Interviewer: What is the target, and where does the binder sit?

Designer: It is a DUF559 domain-containing protein from Corynebacterium. The site combines a largely hydrophobic patch of helices with the amino-terminal segment and a nearby loop. A 63-residue minibinder lays two helices against it. All structures and binding effects here are computed, not measured.

Interviewer: The target sequence is: MVVDAPTAVVQCLSSVLDGRHRWRALGIPQMRSELICGVQLVDAFRHSTGVECDAVRAAATNRIAAARLSTVLDLSDGGAESPMETLLRLLVLECLPPGYRWVSQLDLGRWGGTAPDLACPELKIALYYDGAPHDSPDVRARDKAIDRQLESEGWQVLRFNRADIGVASVRRAVRAAVQVALDLLRMPGVAS

The starting binder is: PTKDEEKQLVKALRFLMSIVEAQIDAAGGITPEVIRIRDSLLDLFMRVTGASEEMTQKLLKKL

Co-folded model of the target and the binder:
């Protein structure tokens, strides 16, 4: 018998958080593999089913400790379109100062509907994860055109592929972009 | 439970199965570790969601 989405999330998440079902994830410093896998699971269900966090909390009563559940749910984002986007988000979460957030799949419609995997619109930073390391010339040309348009409007654009996702290099690039953006905000009267 | 609910659960499975593709790329091919990850994800979904055998078989053919 098929269970409803909140129950399915709780049953799956209980197993994943206890380490009974797991898959290898990119290591993120100070974040346990079970937590990363749990967030990927919740993102998958939120994206695919529309299940709400409050429904998951209700279904988890007496099954998952409220503090453990809140840790996972607070890190989750139904806007993620793949588990690799979840990994990227978790990897760069610490790169933003307090008061800023990453937005998944922000539609920048005026450029033909481009949506970076993650964006901080207040700092004008866009992150793209490109899954294929050997894109066609047409894809590369389109991406360059998008980048030029965003950069002309003051955005910093960072592109990573699956082979590029190393913890230190991604964090270094994103932190550098954040520092540039913060410096620009402190320069009154600077034209974009 | 409805067929819509079952399809939504299978969509969540497909979302997660892209982890297998990422592992194939990282390993440069299909390895025993990739197979174990695929099997772990499939077992998780079949045992805890009650996804139908038919929907599971369709997903397996795409992977």
């Amino acid at each position: 018998m098929v269970v409803d989405a909140p129950t399915a999330v709780v049953q799956c998440l209980s197993s994943v958080l206890d380490g009974r079902h797991r898959w290898r994830a990119l290591g993120i410093p100070q974040m346990r593999s079970e937590l990363i896998c749990g967030v990927q699971l919740v993102d998958a269900f939120r994206h695919s089913t529309g299940v709400e966090c409050d429904a998951v909390r209700a279904a988890a009563t007496n099954r998952i400790a409220a503090a453990r559940l809140s840790t996972v749910l607070d890190l989750s984002d139904g806007g993620a379109e793949s588990p690799m986007e979840t990994l990227l988000r978790l990897l760069v979460l610490e790169c933003l100062p307090p008061g800023y957030r990453w937005v998944s799949q922000l539609d920048l419609g005026r450029w033909g509907g481009t949506a970076p995997d993650l964006a901080c619109p207040e700092l004008k930073i866009a992150l793209y994860y490109d899954g294929a390391p050997h894109d066609s010339p047409d894809v590369r040309a389109r991406d360059k055109a998008i980048d030029r348009q965003l950069e002309s409007e003051g955005w910093q654009v960072l592109r990573f592929n699956r082979a590029d996702i190393g913890v230190a290099s991604v964090r270094r690039a994103v932190r550098a972009a954040v520092q540039v953006a913060l410096d620009l905000l402190r320069m009154p009267g600077v034209a974009s | 439970p409805t067929k819509d609910e079952e399809k939504q659960l299978v969509k969540a499975l497909r979302f997660l199965m892209s982890i297998v593709e990422a592992q194939i790329d990282a390993a440069g091919g299909i390895t025993p570790e990739v197979i174990r990850i695929r099997d772990s994800l499939l077992d998780l979904f079949m045992r805890v969601t009650g996804a139908s055998e038919e929907m599971t078989q369709k997903l397996l053919k795409k992977l």

Each trial makes a replacement in the parent, the best design so far. Binder Phe15, in the first helix, touches target Ala44, His47 and the stretch from Ala80 to Pro83. What's the binding outcome of p.Phe15Leu?

Designer: A large predicted reduction, with no reliable placement of the binder. In this parent's arrangement, leucine may be unable to span the surface that the ring covers.

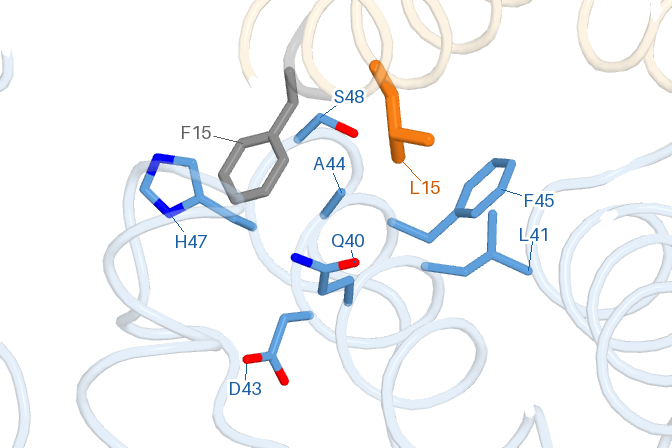
The p.Phe15Leu replacement, with the old side chain gray, the new one orange, and target residues, including Ala44, Phe45 and His47, blue. These views use one predicted model apiece and draw its polar contacts as dashes; the text goes by what most predictions agree on, which may be fewer bonds.

Interviewer: Next door, binder Leu16 rests on target Leu41 and Ala44. Is p.Leu16Tyr an upgrade or a downgrade?

Designer: A steep predicted downgrade, and the binding geometry becomes uncertain. A bulky ring with a polar tip probably fits this hydrophobic spot poorly.

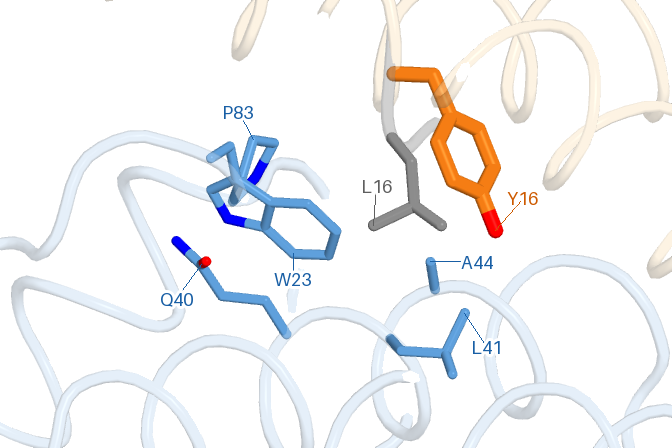
The p.Leu16Tyr replacement near target Trp23, Leu41 and Ala44.

Interviewer: Binder Glu21, also in the first helix, makes no consistent target contact. Is p.Glu21Lys likely to strengthen binding?

Designer: No, it is predicted to weaken it. Lysine makes no lasting contact either, but the binder shifts. Its Ser18, Ser40 and Val48 gain contacts with target Pro83, His21 and Phe45, respectively, while its Glu6, Gln8 and Leu9 leave target Val2, Thr49 and Phe45. The charge reversal seems to act indirectly.

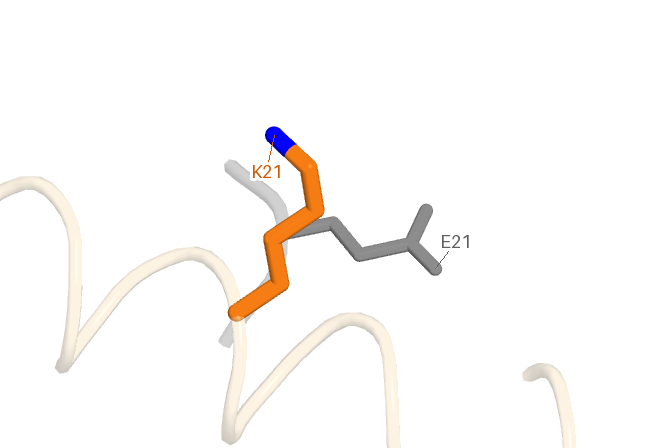
The p.Glu21Lys replacement, with no target residue near enough to draw.

Interviewer: In the second helix, binder Ser40 grazes target His21 and Arg22. After p.Ser40Gln, how well does it bind?

Designer: Far less well than before, the prediction says, and it has no dependable position. Glutamine might crowd that loop, but serine's faint contacts don't explain such a drop.

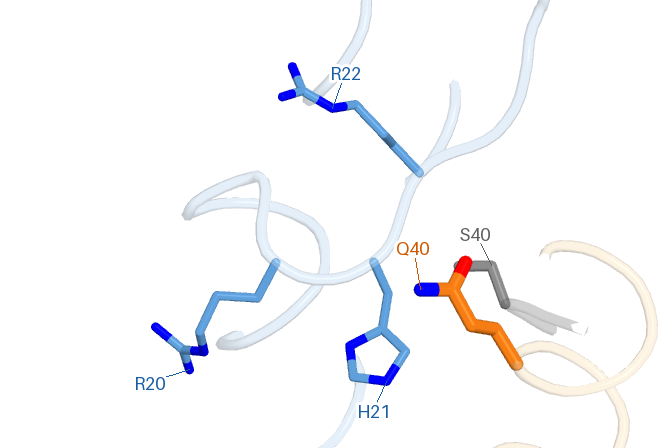
The p.Ser40Gln replacement beside target Arg20, His21 and Arg22.

Interviewer: Binder Gly50, in a loop, brushes target Met1. How would p.Gly50Ile change the interaction?

Designer: It is expected to weaken it greatly, leaving the contacts unresolved. Glycine allows backbone angles that other residues resist, and this loop may need them.

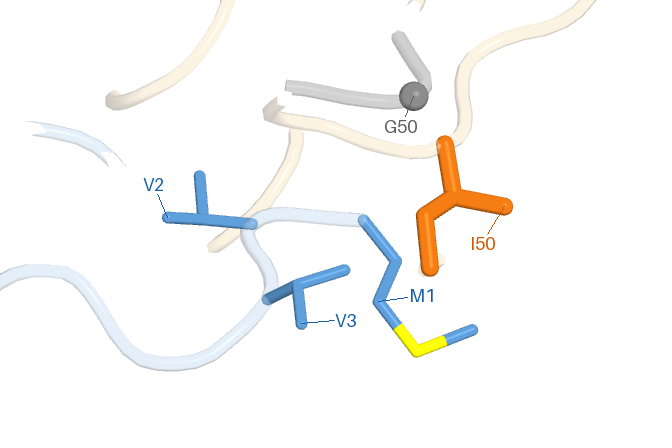
The p.Gly50Ile replacement near target Met1, Val2 and Val3.

Interviewer: Binder Ala12, in the first helix, touches target Phe45 and has a backbone hydrogen bond with target Ser48. Verdict on p.Ala12Val?

Designer: Strongly detrimental in the prediction, with no trustworthy bound arrangement. Valine branches right beside the backbone, which may strain the helix or crowd the contact while adding little reach.

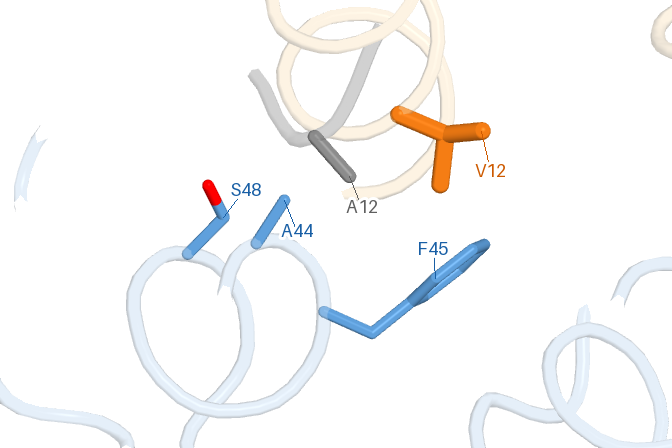
The p.Ala12Val replacement with target Ala44, Phe45 and Ser48.

Interviewer: Binder Thr49 ends the second helix, just reaching target Met1 and Val2. What's the binding outcome of p.Thr49Phe?

Designer: A large computed reduction. The binder's placement is unclear, so I can only suggest that the ring lacks room there.

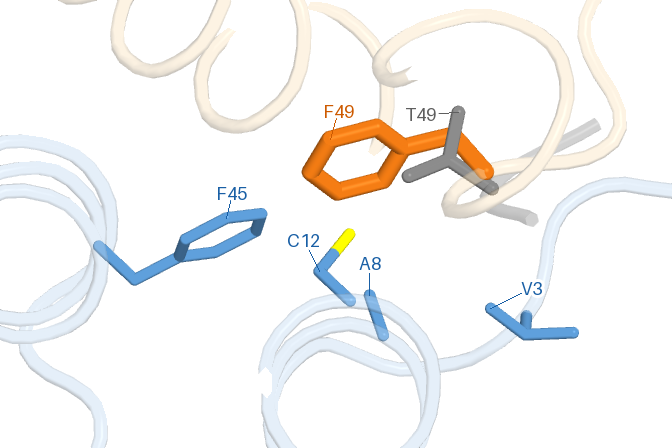
The p.Thr49Phe replacement, overlaid on the parent's pose, near target Val3, Ala8, Cys12 and Phe45.

Interviewer: In the first helix, binder Gln8 lies against the target's Thr49. Is p.Gln8Glu an upgrade or a downgrade?

Designer: A major predicted downgrade, without a settled pose. The shape hardly changes, so the likely cost is a negative charge at the interface with no partner.

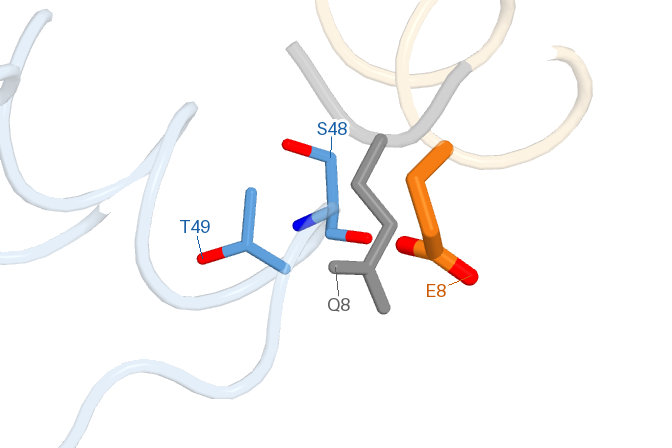
The p.Gln8Glu replacement beside target Ser48 and Thr49.

Interviewer: Back to binder Leu16, against target Leu41 and Ala44. Is p.Leu16Thr likely to strengthen binding?

Designer: No, modelled binding is far weaker, and the contacts can't be assigned. With both smaller threonine and larger tyrosine faring badly, this spot seems to favor leucine's size and nonpolar character.

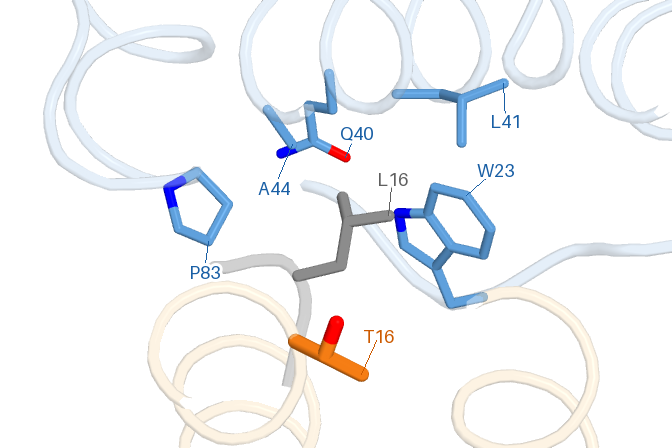
The p.Leu16Thr replacement near target Trp23, Leu41 and Ala44.

Interviewer: Consider binder Gly50 again, lightly touching target Met1. After p.Gly50Tyr, how well does it bind?

Designer: Much less well, by prediction, with no clear docking position. Two very different side chains give the same result, which supports the idea that the loop needs glycine.

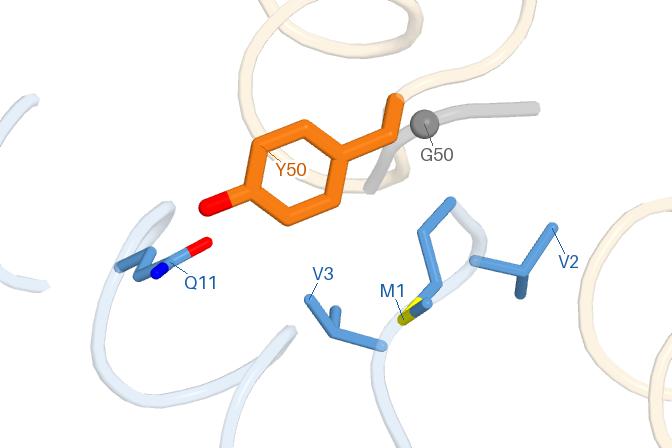
The p.Gly50Tyr replacement, overlaid on the parent's pose, near target Met1, Val2, Val3 and Gln11.

Interviewer: Binder Ala12 still meets target Phe45 and Ser48. How would p.Ala12Tyr change the interaction?

Designer: It is predicted to strengthen it greatly, and this variant becomes the parent. Tyrosine nestles among target Val3, Ala5, Ala8, Phe45 and Thr49, and hydrogen-bonds to the backbone of target Val3, Asp4 and Ala5. It probably fills a space that alanine and valine cannot reach.

The binder also shifts. Its Glu5 and Gln8 now meet target Val2, and its Phe15 meets target Phe45, while its Glu6, Gln8 and Leu9 lose target Val2, Thr49 and Phe45, respectively.

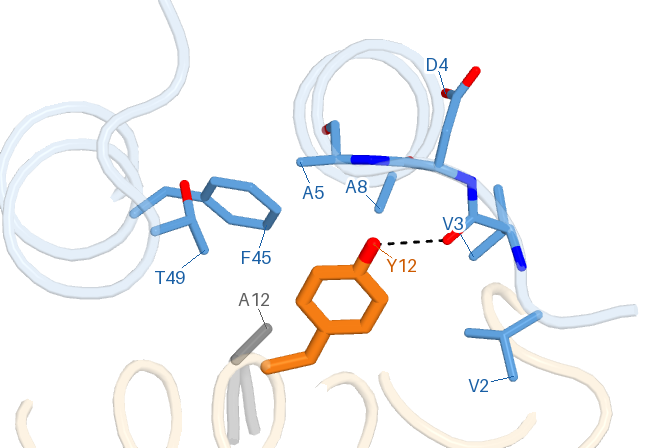
The p.Ala12Tyr replacement, with the old binder overlaid on the new pose, among target Val3, Asp4, Ala5, Ala8 and Phe45.

Interviewer: Binder Phe15 now lies on target Leu41, Ala44 and Phe45. Verdict on p.Phe15Ala?

Designer: Beneficial in the prediction, so it joins Tyr12 in the parent. Alanine still touches target Ala44 and Phe45. Binder Leu16 gains target Phe45, binder Ser18 gains target Pro83, and binder Asp25 regains the starting design's salt bridge with target Arg162. Less bulk may let the helix settle closer. Leucine fared badly here, but that was before Tyr12, when the binder perhaps depended on this ring.

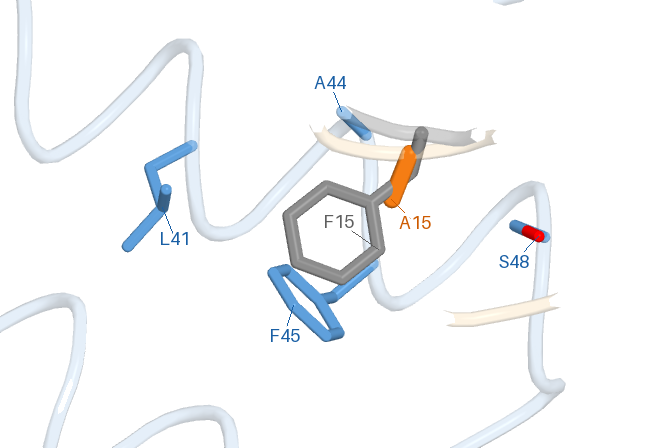
The p.Phe15Ala replacement with target Leu41, Ala44, Phe45 and Ser48.

Interviewer: Binder Glu33, in the second helix, skims target Arg24. What's the binding outcome of p.Glu33Arg?

Designer: No meaningful predicted shift, so the parent stays. The new arginine lies against target Arg24, where repulsion between like charges may offset the added packing.

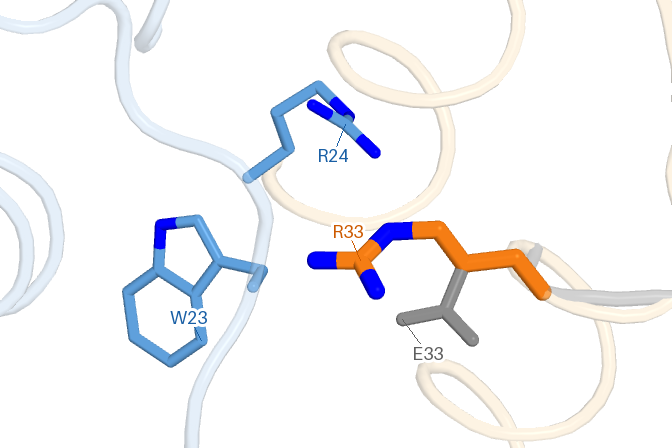
The p.Glu33Arg replacement beside target Trp23 and Arg24.

Interviewer: Binder Ile19, in the first helix, contacts target Trp23 and Leu41. Is p.Ile19Val an upgrade or a downgrade?

Designer: Neither; it is a predicted sideways move and isn't kept. The shorter valine loses target Leu41 but holds Trp23, suggesting that the Leu41 contact is dispensable.

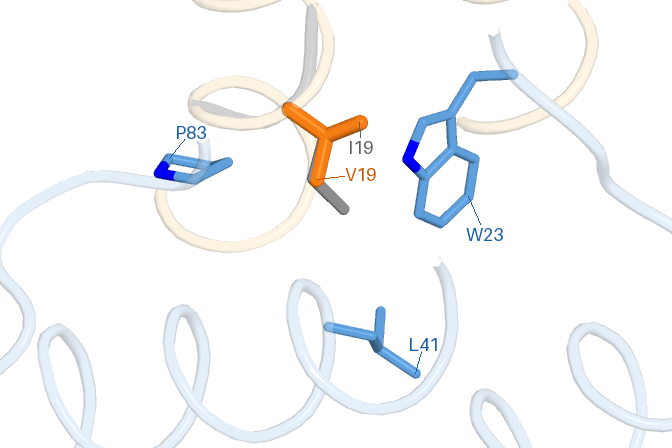
The p.Ile19Val replacement near target Trp23, Leu41 and Pro83.

Interviewer: Binder Tyr12 bonds to the target's amino-terminal backbone and touches its Val3, Ala5, Ala8, Phe45 and Thr49. Is p.Tyr12Leu likely to strengthen binding?

Designer: No, it is predicted to be about neutral, and tyrosine stays. Leucine keeps only target Ala5, Ala8 and Phe45, without the hydrogen bonds. In this parent, hydrophobic reach probably matters more than those bonds.

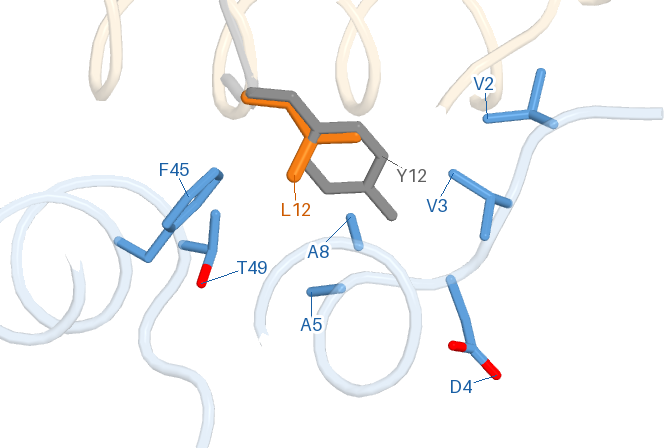
The p.Tyr12Leu replacement among target Val3, Ala5, Ala8 and Phe45.

Interviewer: In the second helix, binder Leu44 leans on target Cys12 and His21. After p.Leu44Ser, how well does it bind?

Designer: About as well as before, by prediction, so the parent is unchanged. Serine only grazes target His21, and binder Val48 also loses target Cys12. That packing apparently contributes little here.

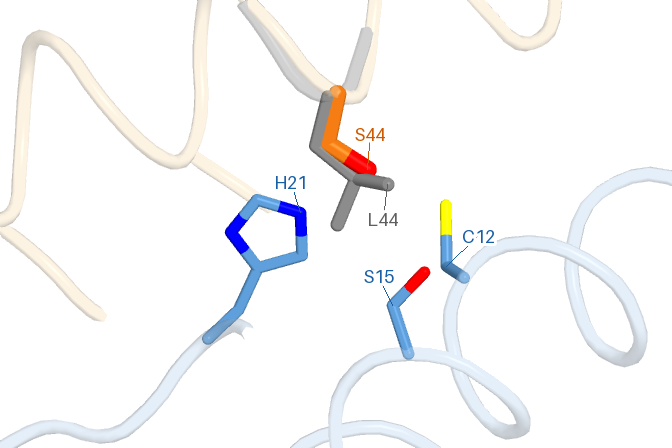
The p.Leu44Ser replacement with target Cys12, Ser15 and His21.

Interviewer: Binder Ser40 now has a backbone hydrogen bond with target His21. How would p.Ser40Glu change the interaction?

Designer: It isn't expected to change it much, and serine stays. Glutamate hydrogen-bonds to target His21, and binder Arg36 gains a bond to the backbone of target Arg22. Similarly sized glutamine was very costly in the starting design, so either the charge or the different parent may explain this tolerance.

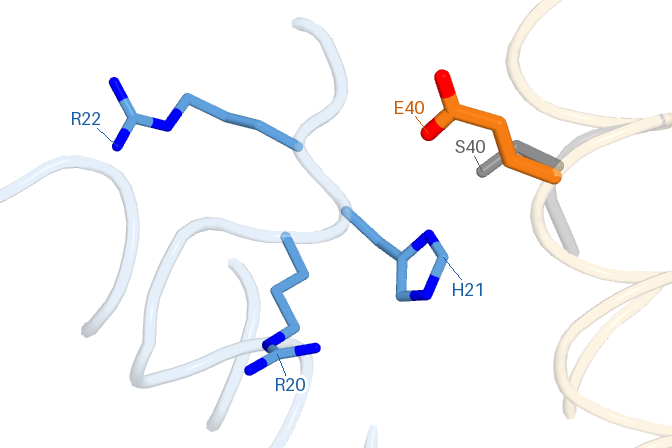
The p.Ser40Glu replacement beside target Arg20, His21 and Arg22.

Interviewer: Which design is best overall?

Designer: The one carrying p.Ala12Tyr and p.Phe15Ala. Its interface is confidently modelled, and its predicted binding is far better than the starting design's. Its sequence is: PTKDEEKQLVKYLRALMSIVEAQIDAAGGITPEVIRIRDSLLDLFMRVTGASEEMTQKLLKKL

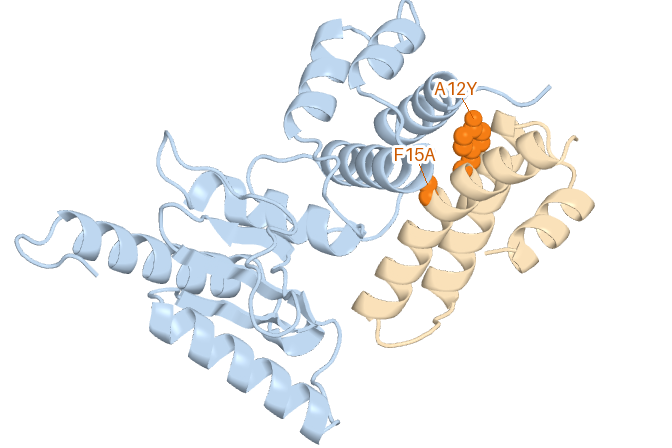
The whole final complex, with the target pale blue, the binder pale orange, and binder Tyr12 and Ala15 as orange spheres.

Interviewer: So what does this target want from a binder?

Designer: The predictions favor a side chain at binder position 12 that reaches target Ala5, Ala8 and Phe45; tyrosine and leucine both serve. Alongside Tyr12, they favor small alanine over phenylalanine at 15. Leucine suits 16, and either isoleucine or valine at 19 covers target Trp23.

Binder Gln23, Ile37 and Leu41 also surround that tryptophan, while binder Asp25 bonds to target Tyr129 and Arg162, though no trial tests those positions. Binder positions 33, 40 and 44 each tolerate a replacement in the best design, without gain.

Judging from the starting design, the predictions argue against valine at binder position 12, tyrosine or threonine at 16, glutamate at 8, lysine at 21, glutamine at 40, phenylalanine at 49, and bulky substitutes for Gly50. They also caution against trimming Phe15 while position 12 is still small.